# Editing a minibinder against a Deinococcus nucleoside deaminase

The target is a nucleoside deaminase from Deinococcus.

Target sequence: MTWADLSPGWQAAWAQSWEAYQTGNIPVGAAIVDPAGAVLAVGRNRTREARQVQGVISGHDLAHAEVNALLALPELPHEVTQTLTLLTTVEPCPQCAGTLVMGPVRRLSYAAADPWAGSADLLRDHPYMSLKMEAVSRGPEEVSRAAATL

Starting binder: NLREDAREVIERIMEFARKYFSPEQAEHLEEAEEELLNSENDLEYPMSLLFFLYLFMLMLEDLERYGGPDDFDAERIFREFIDELREIAER

The predicted pose of the binder on its target:
Amino acid sequence: MTWADLSPGWQAAWAQSWEAYQTGNIPVGAAIVDPAGAVLAVGRNRTREARQVQGVISGHDLAHAEVNALLALPELPHEVTQTLTLLTTVEPCPQCAGTLVMGPVRRLSYAAADPWAGSADLLRDHPYMSLKMEAVSRGPEEVSRAAATL
Amino acid sequence: NLREDAREVIERIMEFARKYFSPEQAEHLEEAEEELLNSENDLEYPMSLLFFLYLFMLMLEDLERYGGPDDFDAERIFREFIDELREIAER
């Protein structure tokens, strides 16, 4: 498997994670894609850079990749946003699980399971949160860390 | 080559983790380290490195905020490791 074999969404998510790493932030990246695989928004962790609140959040404990991807998503009709998938390089933490539930995107795919802060089980099992999500899955299949996370 | 140059930094991270993180945290980080050291191709290795660093930085932030030892300076440690690994990645 090579970089070119990844979908555009996963390429964008991993590029965002790499950029977070290169800028001294926690290396997490996310992308929002439509059913055709087009990338509509990206986001990365920005917790350790200068404070900003325009367009993205940065220099905040809340400045997570998933949050910034959702903030970057253009305003779209509900019938469109409910078809979108958020791709993220690491299992969402409790904050990002809650942000997804309260936001318009109803599908999640994450690559690495996080044994410390990962909270994807809330999206599957919590009575309220599970009603809000249409899909919670692991990906990408072509870059899965299944052996490391099973 | 990237793997050899990064290994010394990874070893220093693990020495720090064994000294300052809880046994559970250190075990999770060791599992991520094992995945990184056993990765078999040029795509898998950078992704495993990013996940290893994710866990380290997450646990380092927890230590800094919720009861780290007095001689601990998370911001300095963060910058030192990031700067070293970034230089390696730019090769």
């Amino acid at each position: 498997m090579t970089w070119a074999d990844l979908s555009p969404g996963w390429q964008a998510a991993w590029a965002q994670s790499w950029e977070a790493y290169q800028t001294g932030n926690i290396p997490v990246g996310a992308a929002i894609v439509d059913p055709a695989g087009a990338v509509l928004a990206v986001g990365r962790n920005r917790t350790r850079e200068a404070r900003q609140v325009q367009g993205v959040i940065s220099g905040h404990d809340l400045a997570h990749a998933e949050v910034n991807a959702l903030l970057a998503l253009p305003e779209l009709p509900h019938e469109v946003t409910q078809t979108l998938t958020l791709l993220t390089t690491v299992e969402p933490c409790p904050q990002c699980a809650g942000t997804l539930v309260m936001g318009p995107v109803r599908r999640l795919s994450y690559a690495a399971a996080d044994p410390w802060a990962g909270s994807a089980d809330l999206l599957r099992d919590h009575p309220y949160m599970s009603l809000k999500m249409e899909a919670v899955s692991r990906g990408p299949e072509e870059v899965s860390r299944a052996a490391a996370t099973l | 080559n990237l793997r050899e140059d990064a290994r010394e930094v990874i070893e220093r991270i693990m020495e720090f983790a064994r000294k300052y993180f809880s046994p559970e945290q250190a075990e999770h980080l060791e599992e991520a380290e094992e995945e990184l050291l056993n990765s078999e191709n040029d795509l898998e290795y950078p992704m495993s490195l990013l996940f290893f660093l994710y866990l380290f930085m997450l646990m380092l932030e927890d230590l800094e905020r919720y009861g780290g030892p007095d001689d601990f300076d998370a911001e300095r440690i963060f910058r030192e490791f990031i700067d070293e690994l970034r230089e390696i990645a730019e090769r």

All structures here are computed, so every effect on binding is a prediction rather than a measurement.

## E24Y

The binder's Glu24 rests against the target's Trp116. What happens with tyrosine in its place?

Predicted affinity falls sharply. Tyr24 still touches Trp116, so the contacts do not explain the loss. The parent sequence, the best design so far, stays unchanged.

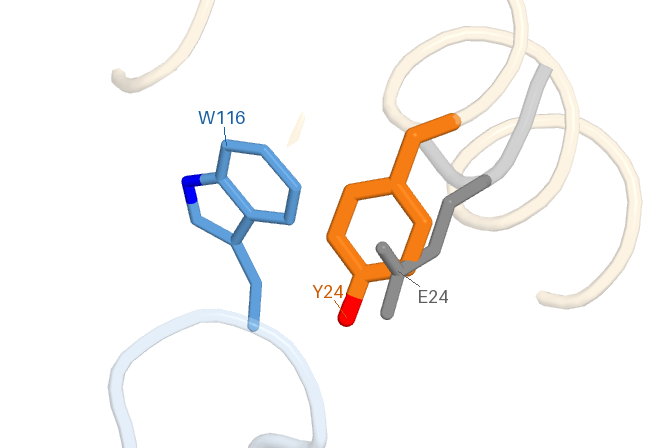
E24Y beside Trp116, with the old side chain gray, the new one orange and the target blue. In every panel, a dashed line is a polar contact in that particular model; the description keeps to bonds found in a majority of the models.

## F51Y + I82N

Phe51 contacts target Val90, Ala112, Ala113, Asp114 and Arg145, while Ile82 meets target Tyr21. How do more polar replacements fare?

The candidate is dropped because predicted affinity falls. Both new side chains hydrogen-bond to the target backbone, but Tyr51 keeps only Ala112 and Ala113. The bonds may not repay the lost packing.

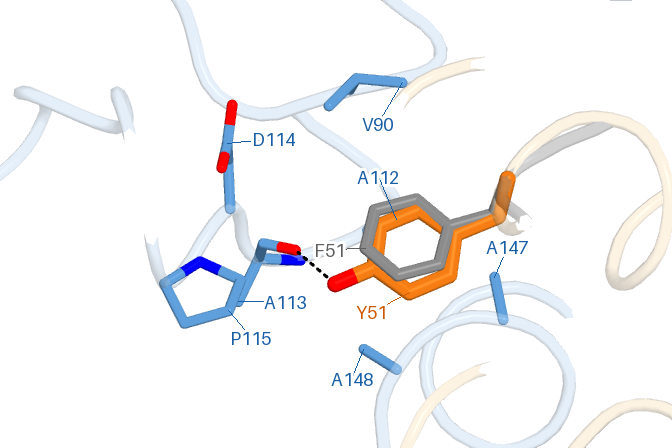
F51Y among target Val90, Ala112, Ala113 and Asp114.

## I82R

Does replacing Ile82, next to target Tyr21, with arginine make a difference?

Predicted affinity holds about level, and the parent sequence stays. Arg82 touches target Tyr21 and Gly24, with a backbone hydrogen bond to Tyr21, suggesting that this site tolerates a long, charged residue.

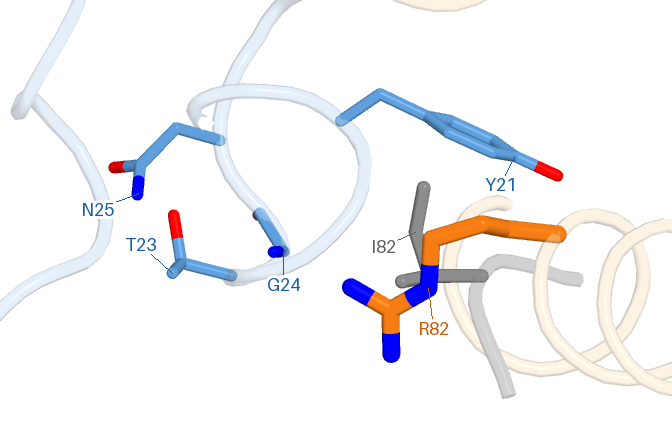
I82R near target Tyr21 and Gly24.

## L43M + S48W + D62V + I82N

Leu43 contacts the target's first three residues, Ser48 grazes its Arg145, Asp62 hydrogen-bonds to its Trp116, and Ile82 meets its Tyr21. What follows from changing all four?

Predicted affinity falls steeply, and the edits are discarded. The candidate cannot be placed reliably on the target. Crowding by Trp48 or loss of the Asp62 bond could contribute.

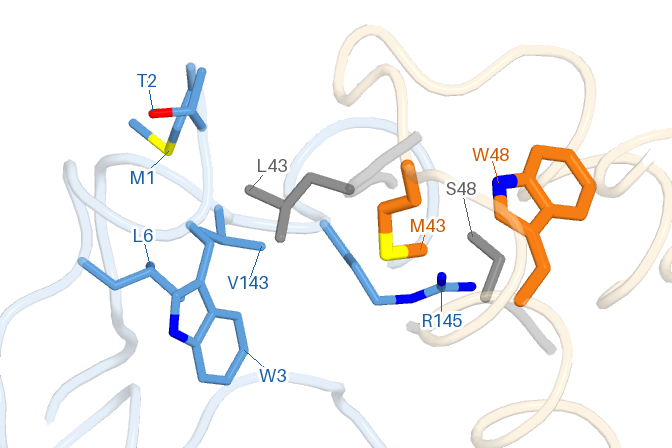
L43M and S48W overlaid on the earlier pose, near target Met1, Trp3 and Arg145.

## L55A

Leu55 only brushes target Asp114, Pro115 and Trp116. What does shortening it do?

A large fall in predicted affinity rules this edit out. Ala55 has no lasting target contact, and binder Phe51 and Leu58 lose target Ala113 and Trp116, respectively. Leucine may brace its neighbors.

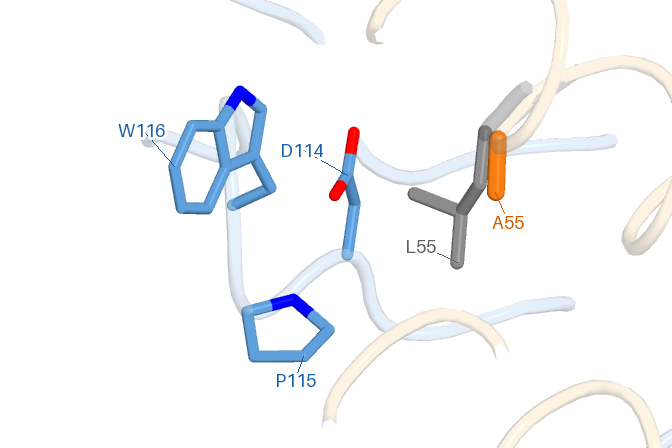
L55A opposite target Asp114, Pro115 and Trp116.

## P46F

Pro46, in helix 3, scarcely reaches target Trp18. How does phenylalanine compare?

Predicted affinity rises, and P46F enters the parent sequence. Phe46 lies against target Trp3, Trp14 and Trp18. Aromatic packing may help, as may removing a proline, which lacks the backbone NH used in helical hydrogen bonds.

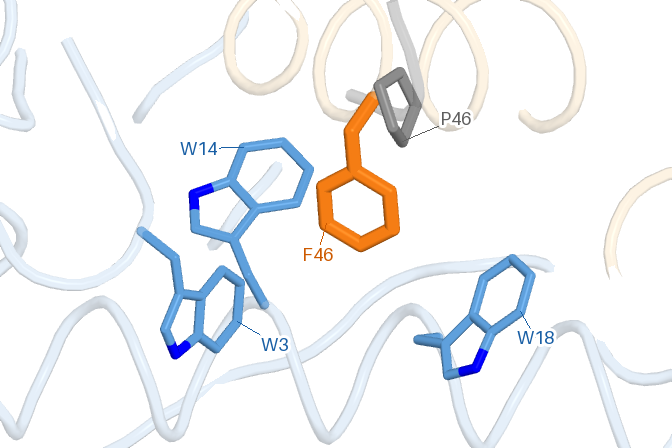
P46F with target Trp3, Trp14 and Trp18.

## I82R with Phe46 present

Ile82 now touches target Tyr21 and Gly24, with a backbone hydrogen bond to Tyr21. What does arginine do in this setting?

There is little change in predicted affinity, plausibly because Arg82 makes the same contacts. The parent sequence keeps isoleucine.

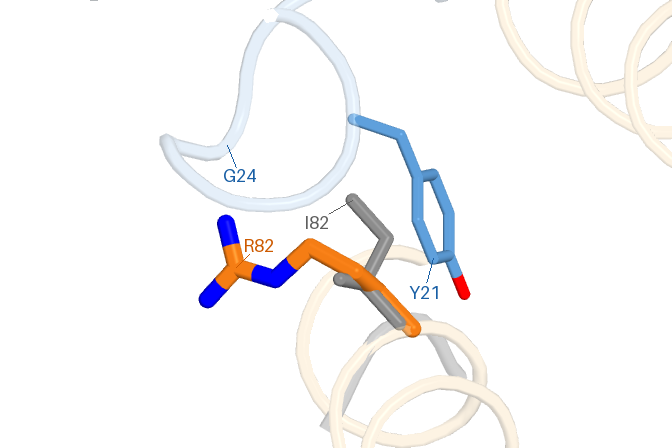
I82R alongside target Tyr21 and Gly24.

## L58N + R79Q

Leu58 leans on target Trp116, while Arg79 has no consistent target partner. What is the effect of two amide side chains?

Predicted affinity hardly moves, and neither edit is kept. Asn58 only grazes target Trp116 and Ala117, and Gln79 remains unengaged. Close packing at position 58 appears dispensable here.

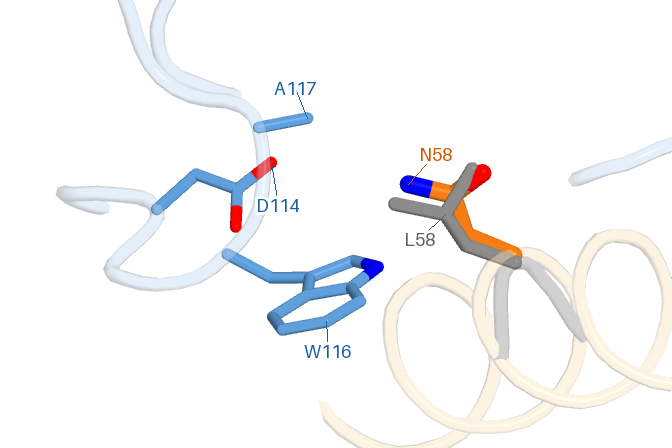
L58N near target Trp116 and Ala117.

## N41W + L43M

Asn41, in a loop, skims target Met1, and Leu43 contacts target Met1, Thr2 and Leu6. How do tryptophan and methionine fare?

Together they make predicted affinity fall, so the parent sequence stands. Trp41 finds no stable target contact, while Met43 sits against target Thr2 and Trp3. An unpartnered ring or the shifted packing could be responsible.

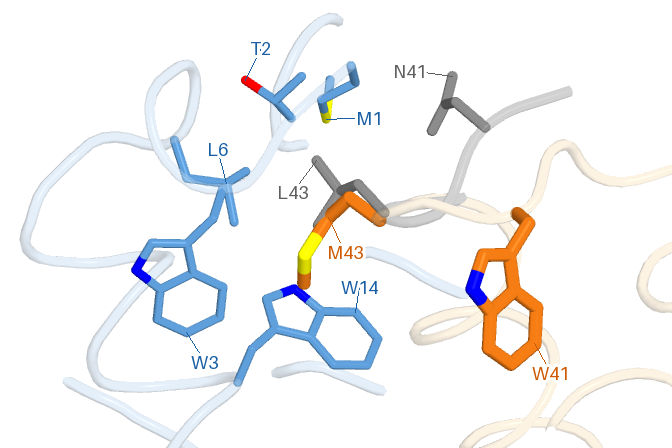
L43M and N41W by target Met1, Thr2, Trp3 and Leu6.

## M59L

Met59 lies against target Trp116. Does a branched side chain alter the result?

Predicted affinity is essentially unchanged. Leu59 also meets Trp116, so either hydrophobic residue seems adequate. Methionine stays.

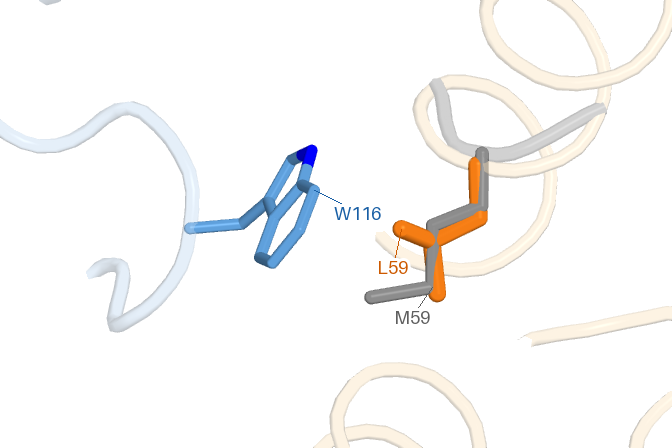
M59L next to target Trp116.

## Q25M + Y45F + F78S + I82R

Gln25 touches the target's Trp116, Phe78 its Gly24, and Ile82 its Tyr21 and Gly24. Tyr45 has no regular target contact. What does this combination do?

Predicted affinity rises, and all four edits join the parent sequence. Met25 and Arg82 pack against the same partners, Phe45 stays off the interface, and Ser78 hydrogen-bonds to target Arg48. Since I82R alone is neutral, the new bond or a greasier neighbor for Trp116 may matter more, but neither is isolated.

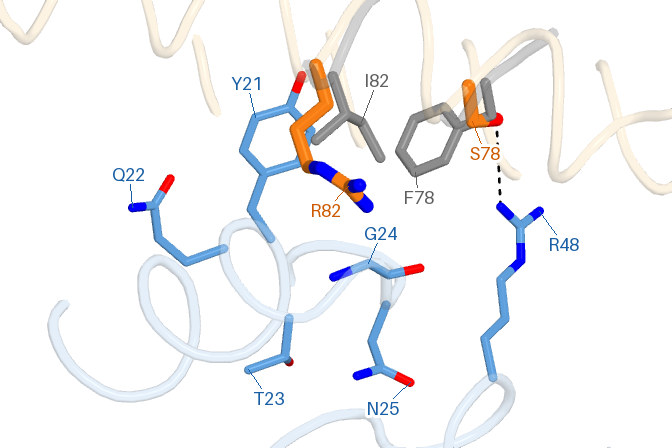
I82R and F78S with target Tyr21, Gly24 and Arg48.

## M57A

Met57 spans target Tyr21 and Ile26. What happens when it shrinks to alanine?

The candidate roughly matches the parent sequence in predicted affinity and is not adopted. Ala57 retains only Ile26. Other binder residues also cover Tyr21, perhaps making methionine's reach redundant.

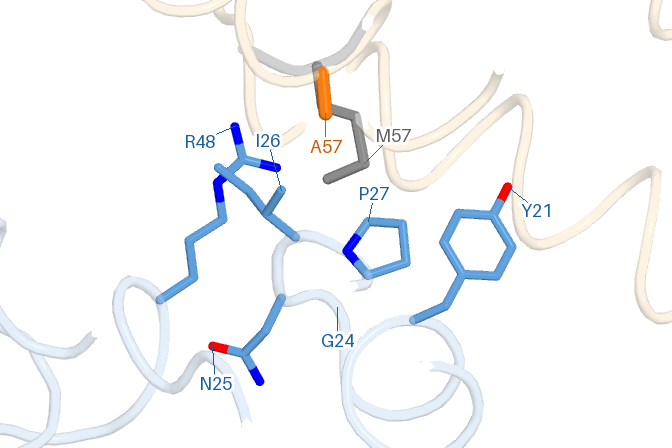
M57A facing target Tyr21 and Ile26.

## L55F + A74D

Leu55 lightly touches target Asp114 and Trp116, as Ala74 does target Arg48. How do a ring and an acid perform?

Predicted affinity falls, and both are left behind. Phe55 presses against target Pro115 and Trp116, while Asp74 finds no steady partner. Alongside L55A, this hints that position 55 needs leucine's shape, although A74D may contribute.

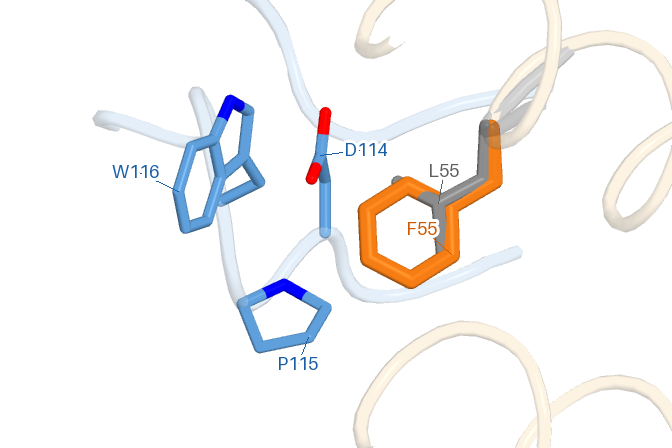
L55F beside target Asp114, Pro115 and Trp116.

## L43A + L53I + L55H + E61D

Leu43 contacts the target's Met1, Thr2 and Leu6, and Leu53 its Tyr21. Leu55 brushes its Asp114 and Trp116, and Glu61 forms a salt bridge with its Arg48. What comes of editing them together?

The fall in predicted affinity is large, and none is retained. Ala43 meets target Thr2 and Trp3, Ile53 adds target Pro27, His55 touches Trp116, and binder Asp61 keeps the bridge. Binder Phe51 loses target Ala113 and Asp114. This echoes L55A and casts suspicion on L55H without isolating it.

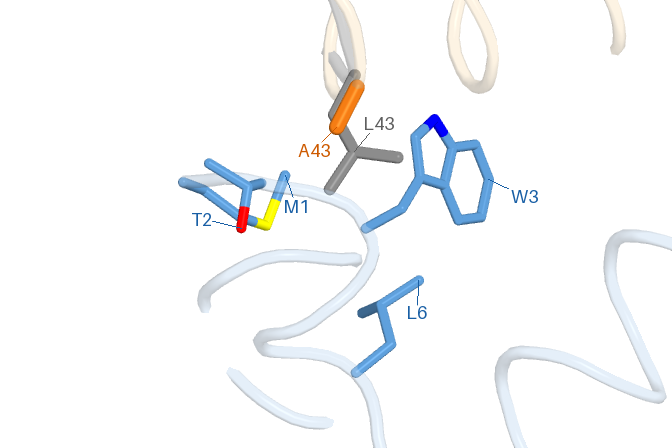
L43A near target Met1, Thr2, Trp3 and Leu6.

## F51Y + Y54N + E75D + S78Q

Phe51 covers target Val90 and Ala112 through Asp114. Tyr54 contacts target Ile26, Pro27, Val28 and Val90 and hydrogen-bonds to Asp114. Glu75 grazes target Arg48, to which Ser78 hydrogen-bonds. How does this candidate compare?

Its predicted affinity falls, leaving the parent sequence in place. Tyr51 bonds to the backbone of target Ala113, and Asp75 forms a salt bridge with Arg48. However, Asn54 loses Val28 and Asp114, and Gln78 loses Arg48. These losses probably outweigh the new polar contacts.

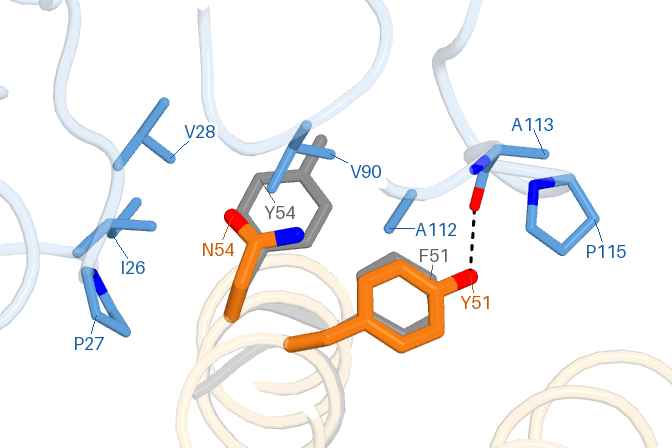
Y54N and F51Y among target Ile26, Pro27, Val90 and Ala113.

## M47F + L50Y + Y54R + E61N

Met47 touches target Trp14, and Leu50 meets target Trp14, Ser17, Trp18 and Pro27. Tyr54 bonds to target Asp114 from its hydrophobic patch, and Glu61 pairs with target Arg48. What do these replacements bring?

Predicted affinity falls far, and the candidate is set aside. Phe47 adds target Trp3, Leu6 and Val143, and Arg54 forms a salt bridge with Asp114. Tyr50 loses Pro27, while Asn61 holds Arg48 by a hydrogen bond only. Burying arginine among nonpolar residues is one plausible cost.

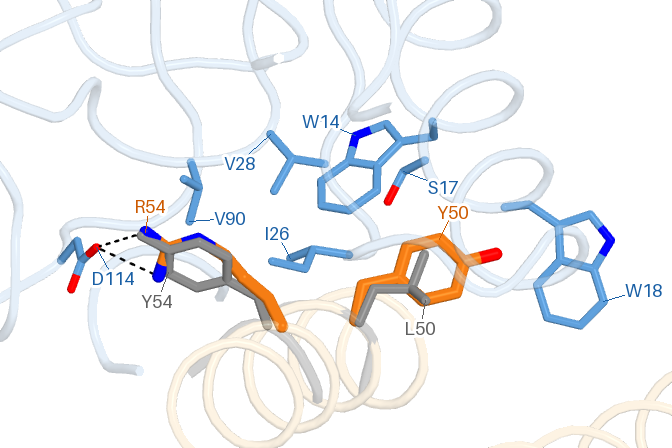
Y54R and L50Y with target Trp14, Trp18, Ile26 and Asp114.

## F46H + L85I

Phe46 rests on target Trp3, Trp14 and Trp18, while Leu85 just reaches target Tyr21. What happens with histidine and isoleucine?

Predicted affinity rises, and both edits are kept. His46 merely grazes Trp3, while Ile85 settles against Tyr21. Neither edit is isolated, but aromatic packing at position 46 looks unnecessary, so the earlier gain may owe more to removing proline.

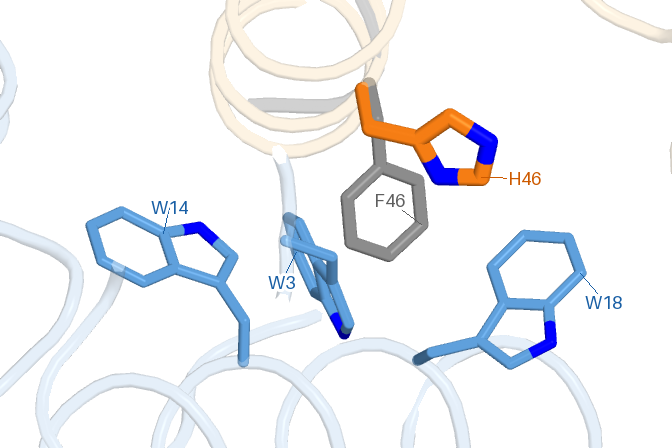
F46H beside target Trp3, Trp14 and Trp18.

## Q25M + Y45F + P46H + F78S + I82R + L85I

The best design overall carries these six edits, and its predicted affinity is far above that of the starting binder.

Final binder: NLREDAREVIERIMEFARKYFSPEMAEHLEEAEEELLNSENDLEFHMSLLFFLYLFMLMLEDLERYGGPDDFDAERISREFRDEIREIAER

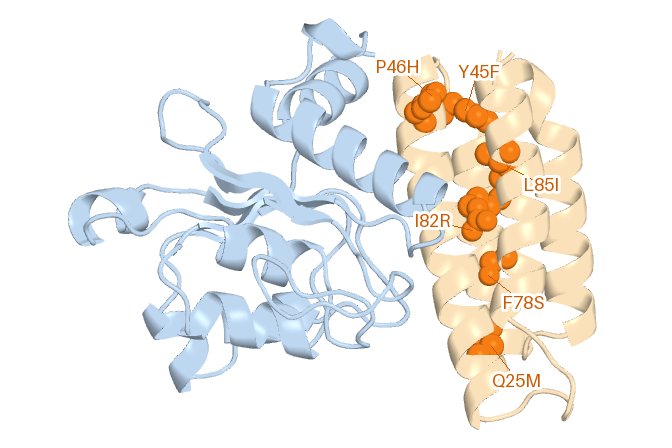
The final complex, with the target pale blue, the binder pale orange and side chains that differ from the start as orange spheres.

## What this target wants from a binder

The predictions favor a largely hydrophobic face on helix 3. At its center, Phe51 and Tyr54 cover the patch around target Val90, with Tyr54 hydrogen-bonding to target Asp114. Binder Leu43, Met47 and Leu50 supply aliphatic packing for the target's N-terminal tryptophans, and Leu55 seems to provide support. Histidine or phenylalanine is preferred to proline at binder position 46.

Around this center, the favored design surrounds target Trp116 with binder Glu24, Met25, His28, Leu58, methionine or leucine at 59, and a hydrogen bond from Asp62. Target Tyr21 packs against binder Leu53, Arg82 and Ile85. Charged target residues get polar partners: binder Glu61 and Ser78 for Arg48, and binder Arg65 for Asp61.

The predictions disfavor tyrosine at binder position 24 and alanine at 55. Less certainly, because the edits come in groups, they also disfavor rings at 55 and the replacements tried for Leu43, Phe51 and Tyr54. An added contact alone does not reliably raise predicted affinity.